# Designing a minibinder against a tetratricopeptide repeat protein

Our target was the Tetratrico peptide repeat group 5 domain-containing protein, possibly just one domain of it.

Target sequence: MWEQRITEVWERQDELSEEDFRVAVDDAVRDAPEAVAAFERAAAFDSTGHPDRAVPLYREALDLGLPGERRRRAVIQMASSLRNLGQPEIAVELLATEQDAGSDHLDGAVRAFLALALADVGREREAVSVALTALAPTLPRYQRSLGNYAKALVD

Starting binder: SSSSSLSPADALAIVSLLLPLMKKGKISKKSNLGKLLGPILRELFISNGADDAVAELDAVMASDDDSSSSSSDDDDDDDSFDDDDDDDS

A model of the two together, with the target as the first chain:
């Protein structure tokens, strides 16, 4: 099944050259749903230093109706690639929209990459606010205090 | 429900963002927020095996080069996170 194949290819990433890894991903998803295949190919380019190739493929996957957790990952990873391409303003827009649109276990990742993109565009108070919002729930203490600081930064 | 979590990689990304801001003085290490963040960042760097970042944070926290205040014992500004604070004049 393509699900098992792609999992195994990612587990072996460090054993393969970058080009061989991209070829292995492409082969592993040959019979996967079209949106998923575009996403996995995008992630393969992204993780091997080709954000310029990754962004159009992430966008294709999203346009094809990529479902579930992969949809949120595609948004996050595309925004990260856009930052690497020197387009942090677009990354801010994507991640801010995503932060408002949903809630799941990837909320921390959305906020982390939003904070990075905000810092890149010089919106540093907002970046700190978002970072503290992401960080506070993970701590054994200070959750309320950090939440209050995060809110105050942008009030 | 309560499935929200921050992966080790994402936590490292966040703490790596905050450390440079403390170094630049954008988050004063002598403010109540800075004093709170120092130990938090240190623990997160240790948990993620980022030993170089721990050393860098320790150097920042030990430095006397904080432009916000010279008196560390009396530096207590936790009541207002500064939105437009120009108090160090």
């Amino acid at each position: 099944m393509w699900e098992q194949r792609i999992t195994e290819v990612w587990e072996r990433q460090d054993e393969l050259s970058e080009e061989d890894f991209r070829v292995a991903v492409d082969d592993a998803v040959r019979d996967a749903p079209e949106a998923v295949a575009a996403f996995e190919r995008a992630a393969a380019f992204d993780s091997t230093g080709h954000p310029d190739r990754a962004v159009p493929l992430y966008r294709e996957a999203l346009d094809l109706g990529l479902p579930g957790e992969r949809r949120r990952r595609a948004v996050i990873q595309m925004a990260s690639s856009l930052r690497n391409l020197g387009q942090p303003e677009i990354a801010v827009e994507l991640l801010a929209t995503e932060q408002d649109a949903g809630s799941d276990h990837l909320d921390g990742a959305v906020r982390a990459f939003l904070a990075l993109a905000l810092a890149d565009v010089g919106r540093e108070r907002e970046a700190v606010s978002v970072a503290l919002t992401a960080l506070a729930p993970t701590l054994p203490r200070y959750q309320r205090s950090l939440g209050n600081y995060a809110k105050a930064l942008v009030d | 429900s309560s499935s929200s979590s921050l992966s080790p990689a994402d936590a490292l990304a966040i703490v790596s963002l905050l450390l440079p801001l403390m170094k630049k003085g954008k988050i004063s290490k002598k403010s109540n927020l800075g004093k709170l963040l120092g130990p938090i960042l240190r623990e997160l760097f240790i948990s993620n095996g980022a030993d170089d970042a721990v050393a860098e944070l320790d150097a920042v926290m030990a430095s006397d080069d904080d432009s916000s205040s010279s008196s560390s014992d009396d530096d207590d500004d936790d009541d207002s996170f500064d939105d437009d604070d120009d108090d160090d004049s």

Every structure and binding effect we will discuss was computed, and none was measured.

## 1. Aspartate 88 to leucine

We began by changing the binder's aspartate 88 to leucine, and predicted binding was unchanged. Neither residue made a steady contact from this position near the chain's end, so we kept the starting design as the parent.

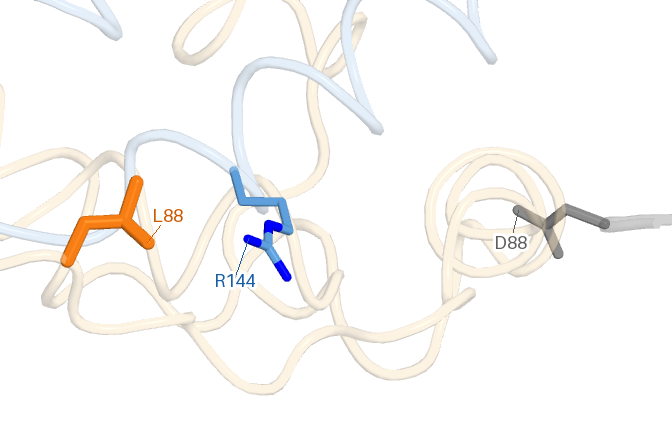
Aspartate 88 to leucine near target Arg144, with the old binder overlaid on the new pose: old side chain gray, new one orange, target blue. The close-ups each come from a single predicted structure, whose polar contacts are dashed; the text goes by what most predictions agree on, which may be fewer bonds.

## 2. Aspartate 10 to glutamate

Aspartate 10 to glutamate, in the binder's first helix, was predicted to be tolerated. The longer side chain kept the charge and rested against target Ala109, as aspartate had. With nothing gained, the parent stayed.

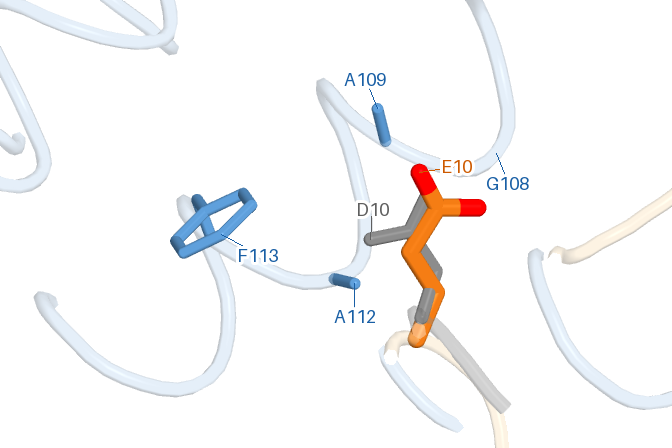
Aspartate 10 to glutamate, beside target Gly108, Ala109, Ala112 and Phe113.

## 3. Isoleucine 14 to tryptophan and isoleucine 40 to phenylalanine

Together, isoleucine 14 to tryptophan and isoleucine 40 to phenylalanine greatly reduced predicted binding. In the parent, first-helix Ile14 sat against target Ala112 and Ala131, and second-helix Ile40 against target Leu139 and Tyr142. The discarded variant could not be placed reliably. Aromatic rings may have been too bulky here, but we could not blame either mutation alone.

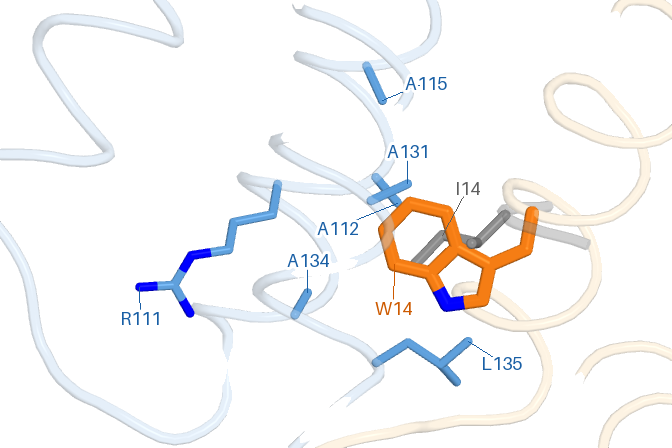
Isoleucine 14 to tryptophan, among target residues including Ala112, Ala131 and Leu135.

## 4. Isoleucine 27 to proline

The calculation strongly disfavored isoleucine 27 to proline. From the loop between the binder's helices, Ile27 had leaned on target Val128; with proline, no dependable binding arrangement emerged. Proline has less reach and restricts the backbone, and either could have disturbed the loop. We kept isoleucine.

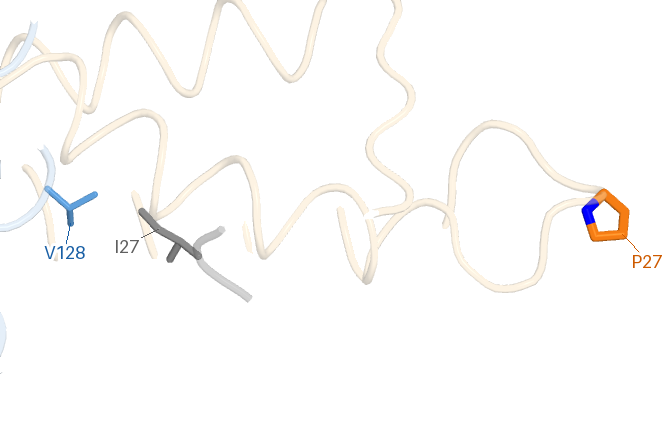
Isoleucine 27 to proline near target Val128, with the variant overlaid on the parent's pose.

## 5. Leucine 6 to tyrosine

With leucine 6 changed to tyrosine, the modelled interface deteriorated. Just ahead of the binder's first helix, Leu6 had nestled against target Gly108, Leu135 and Thr138. The variant's placement was uncertain, perhaps because this patch suited a compact, nonpolar side chain better than a hydroxyl-bearing ring. Leucine stayed.

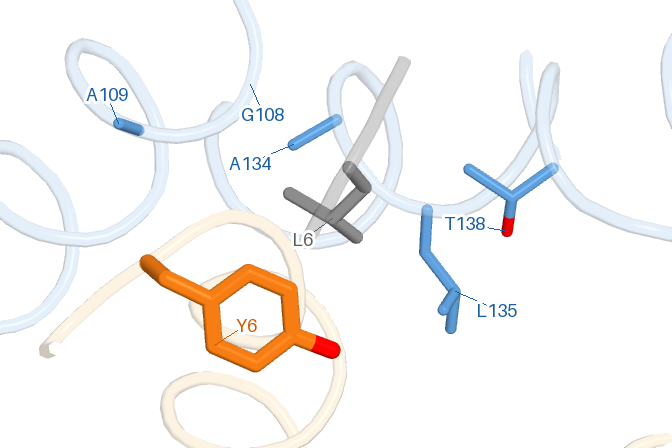
Leucine 6 to tyrosine near target Gly108, Leu135 and Thr138, with the variant overlaid on the parent's pose.

## 6. Aspartate 78 to tyrosine

Aspartate 78 to tyrosine, in the binder's acidic tail, left predicted binding about where it was. The pose moved, but the ring found no lasting partner on the target, and the aspartate had had none either. We did not adopt it.

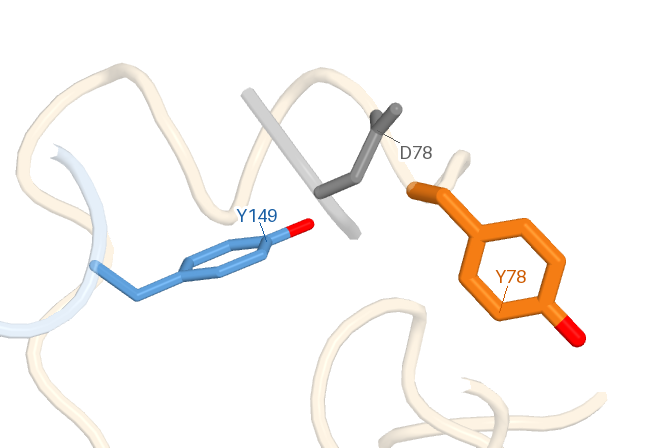
Aspartate 78 to tyrosine, near target Tyr149.

## 7. Serine 72 to valine

Serine 72 to valine, also in the tail, improved predicted binding. Serine had no steady hold on the target. Valine settled against target Glu124 and Val128 and made a backbone hydrogen bond to Arg125. The pose shifted too, and binder Phe81 met target Ser145 and Leu146.

A small hydrophobic side chain may have given this polar, presumably flexible tail an anchor. This variant became the parent.

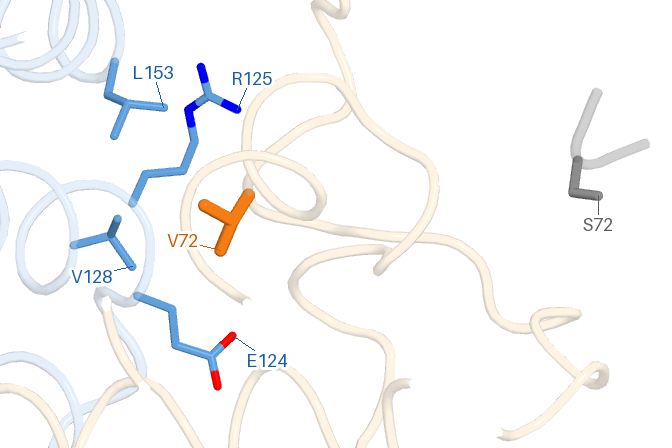
Serine 72 to valine near target Glu124, Arg125 and Val128, with the old binder overlaid on the new pose.

## 8. Leucine 36 to glutamine and aspartate 83 to asparagine

Pairing leucine 36 to glutamine with aspartate 83 to asparagine was predicted to be severely damaging. Leu36, in the binder's second helix, had lain against target Tyr142 and Leu146, and the tail's Asp83 against Tyr142. No trustworthy pose remained, and we dropped both mutations. A polar amide on that hydrophobic patch was a plausible cause, though the pair could not be separated.

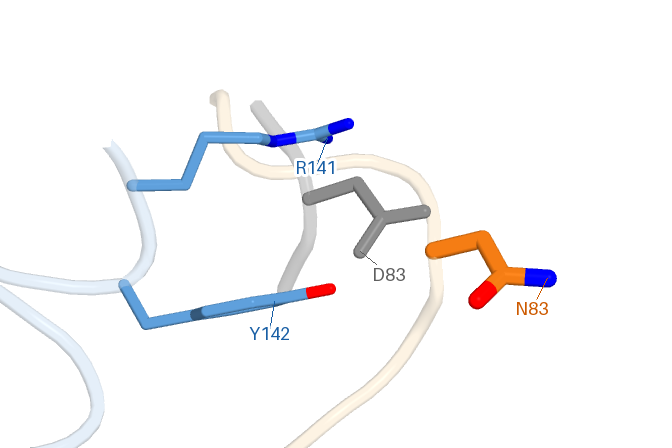
Aspartate 83 to asparagine, near target Arg141 and Tyr142.

## 9. Leucine 6 to glutamate and aspartate 74 to glutamate

Predicted binding was reduced by leucine 6 to glutamate together with aspartate 74 to glutamate. Binder Leu6 had contacted target Gly108, Ala134, Leu135 and Thr138, while Asp74 had formed a salt bridge with target Arg125. Neither glutamate held a steady contact.

As the pose shifted, the binder's helices picked up some packing, but its Phe81 left target Ser145, Leu146 and Tyr149. Charge probably suited Leu6's patch poorly, although either mutation could have contributed. We kept the parent.

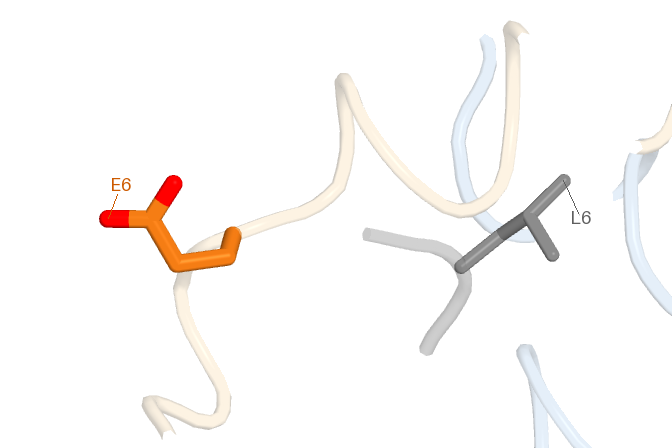
Leucine 6 to glutamate, with the old binder overlaid on the new pose and no target residue close enough to draw.

## 10. Lysine 26 to arginine

Lysine 26 to arginine, in the loop between the binder's helices, was disfavored by the calculation. Lysine had both lain against target Glu124 and formed a salt bridge with it. Arginine kept only the bridge, and binder Phe81 lost target Leu146. Conserving charge was apparently not enough, so lysine stayed.

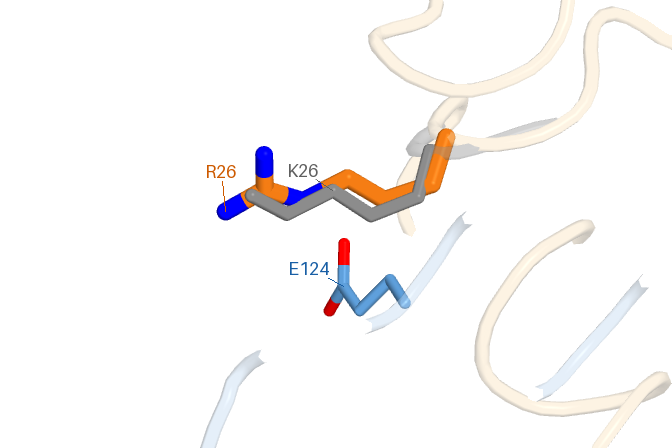
Lysine 26 to arginine, beside target Glu124.

## 11. Leucine 36 to threonine

The modelled interface deteriorated when leucine 36 became threonine. The shorter, more polar residue still reached target Tyr142 but no longer Leu146, and binder Lys26 lost its hold on target Glu124. This suggested that the patch needed leucine's nonpolar reach, and we retained it.

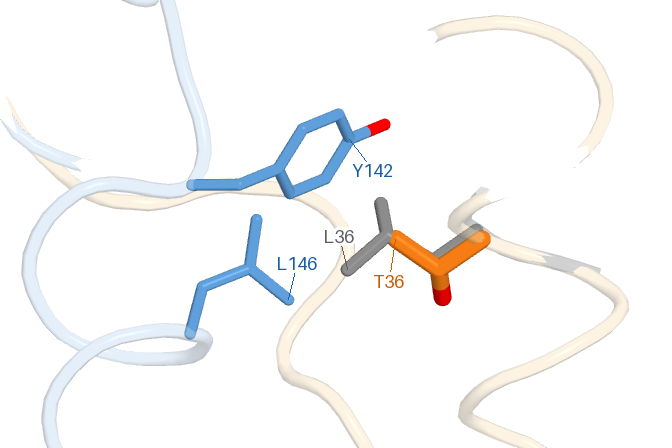
Leucine 36 to threonine, beside target Tyr142 and Leu146.

## 12. Alanine 11 to glutamine and aspartate 83 to proline

Alanine 11 to glutamine, combined with aspartate 83 to proline, was predicted to be advantageous. In the binder's first helix, Gln11 brushed target Leu135 and Thr138, where alanine had made no steady contact. In the tail, Pro83 grazed target Ser145, whereas aspartate had rested on Tyr142.

Binder Ile40 gained packing with Tyr142, but Asp10 lost a hydrogen bond to the backbone of target Ala109, and Phe81 left Ser145 and Leu146. These mixed changes did not clearly explain the gain or single out either mutation. We carried both forward.

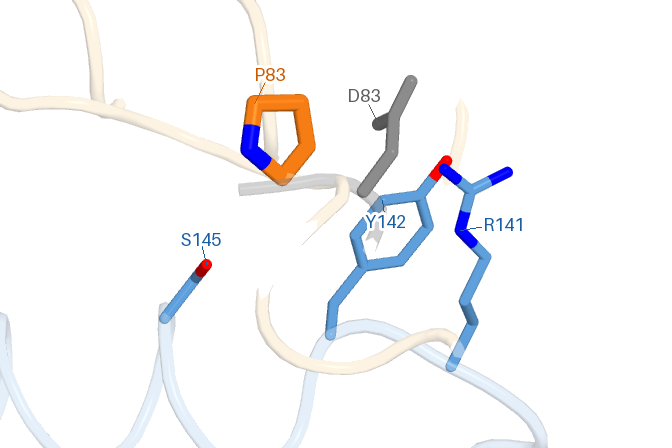
Aspartate 83 to proline, near target Arg141, Tyr142 and Ser145.

## 13. Serine 71 to glutamine

Predicted binding was essentially unchanged by serine 71 to glutamine. This tail position traded a hydrogen bond with target Glu124 for a backbone hydrogen bond to Arg125, and binder Asp74 gained a salt bridge with that arginine. The exchange seemed to balance out, and the parent stayed.

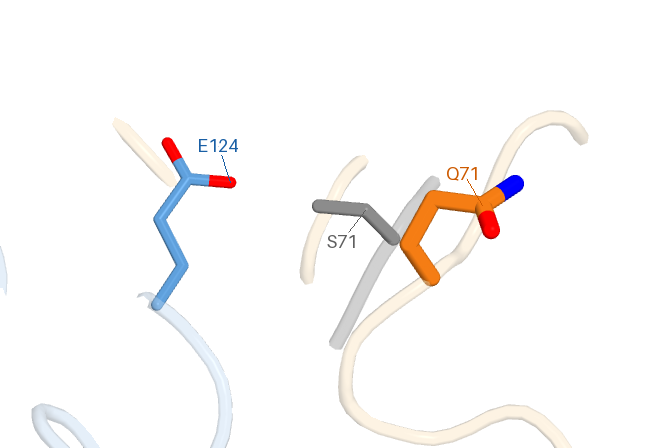
Serine 71 to glutamine, near target Glu124.

## 14. Aspartate 10 to glutamate

On the current parent, aspartate 10 to glutamate again made no real difference to predicted binding. Either acid lay against target Ala109, so the extra length apparently offered little. We kept aspartate.

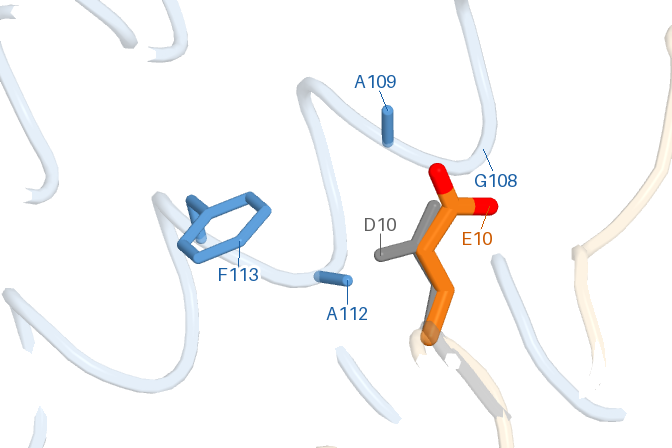
Aspartate 10 to glutamate, with target Gly108, Ala109, Ala112 and Phe113.

## 15. Leucine 36 to phenylalanine

Leucine 36 to phenylalanine sharply reduced predicted binding. Leucine had contacted target Tyr142, Leu146 and Tyr149. The ring lost Tyr149, and neighboring binder Ile40 lost Tyr142.

Think back to threonine, which was smaller and more polar. Phenylalanine was hydrophobic but bulkier and more rigid, so shape probably mattered as well as hydrophobicity. Leucine stayed.

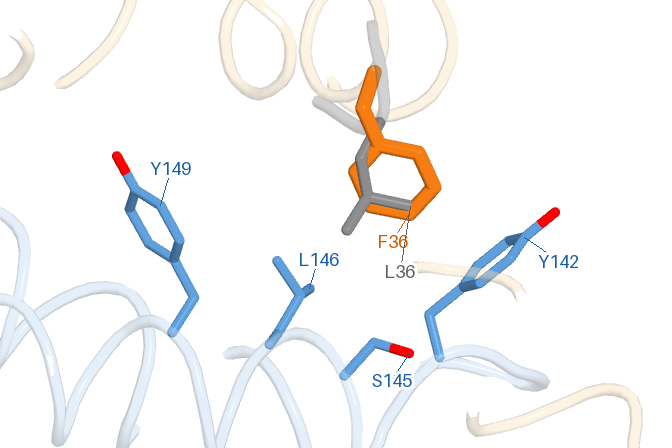
Leucine 36 to phenylalanine, among target Tyr142, Ser145, Leu146 and Tyr149.

## 16. Glutamine 11 to lysine and leucine 18 to methionine

The calculation disfavored glutamine 11 to lysine with leucine 18 to methionine, both in the binder's first helix. Lysine pressed against target Leu135 and Thr138, which glutamine had only skimmed. Methionine reached target Ala131 and Leu132, giving up leucine's contact with Val128. Elsewhere, binder Val72 gained packing with target Arg125, while Leu6 lost Leu135.

The new contacts may not have repaid those displaced, but neither mutation's share was clear. We dropped both.

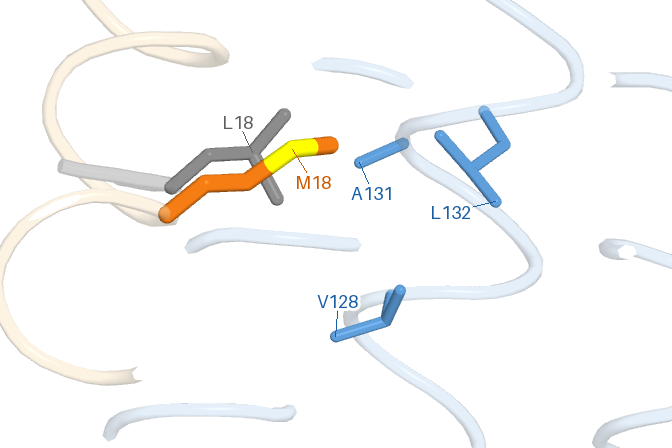
Leucine 18 to methionine, near target Val128, Ala131 and Leu132.

## 17. Proline 20 to arginine

With proline 20 changed to arginine, the modelled interface improved. Proline had made no steady contact, and arginine only lightly touched target Leu116 and Ala119. Along the same binder helix, Gln11 gained a hydrogen bond to target Thr138 and Val15 met Leu135, although Lys26, in the following loop, lost its salt bridge with Glu124.

Proline cannot donate a backbone hydrogen bond, so replacing it may have helped the helix sit better. We kept this mutation.

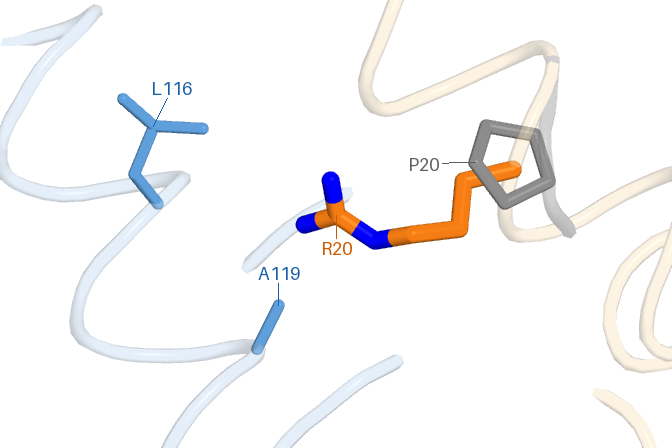
Proline 20 to arginine, near target Leu116 and Ala119.

## What the predictions favored

That last variant was the best overall, with a confidently modelled interface and predicted binding greatly improved over the start. It carried Gln11, Arg20, Val72 and Pro83.

Final binder: SSSSSLSPADQLAIVSLLLRLMKKGKISKKSNLGKLLGPILRELFISNGADDAVAELDAVMASDDDSSSSSVDDDDDDDSFDPDDDDDS

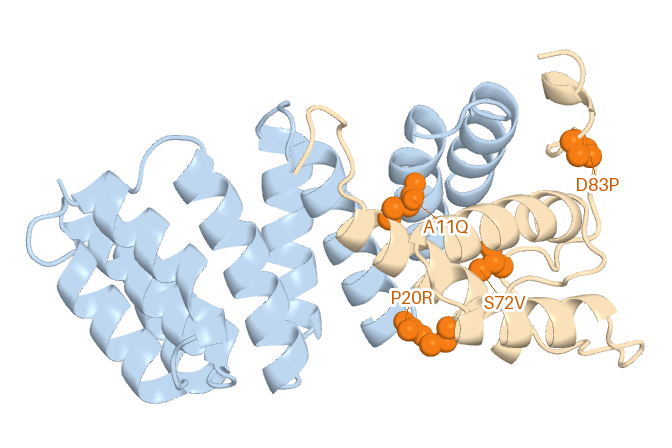
The final complex, with the target pale blue, the binder pale orange and side chains that differ from the start as orange spheres.

So what did this target want? The predictions favored a core of medium-sized aliphatic side chains. Binder Leu6 met target Gly108 and Thr138, Ile14 met Ala112 and Ala131, Val15 met Leu135, and Leu17 met Ala115 and Leu116. Binder Leu18 and Ile27 covered target Val128. From the binder's second helix, Leu33, Leu36, Ile40 and Leu44 spanned target Leu135, Leu139, Tyr142, Leu146 and Tyr149. Several of these positions were never varied, so their roles rested on modelled contacts alone.

Around that core, the calculation favored a small hydrophobic anchor at binder position 72 and arginine over proline at 20. Glutamine 11, which hydrogen-bonded to target Thr138, was favored as a pair with proline 83. The binder's tail also set Phe81 against target Tyr149 and Ala152, and offered Asp85 to Arg144 and Asp86 to Ser145.

The predictions argued against replacing binder Leu36 with anything smaller and polar or bulkier and aromatic, and against tyrosine at 6, arginine at 26 and proline at 27. Variants with aromatic rings at 14 and 40, or charge at 6, were also disfavored, though only as paired mutations. Hydrophobic residues at 78 and 88, which found no steady partner, brought no predicted benefit.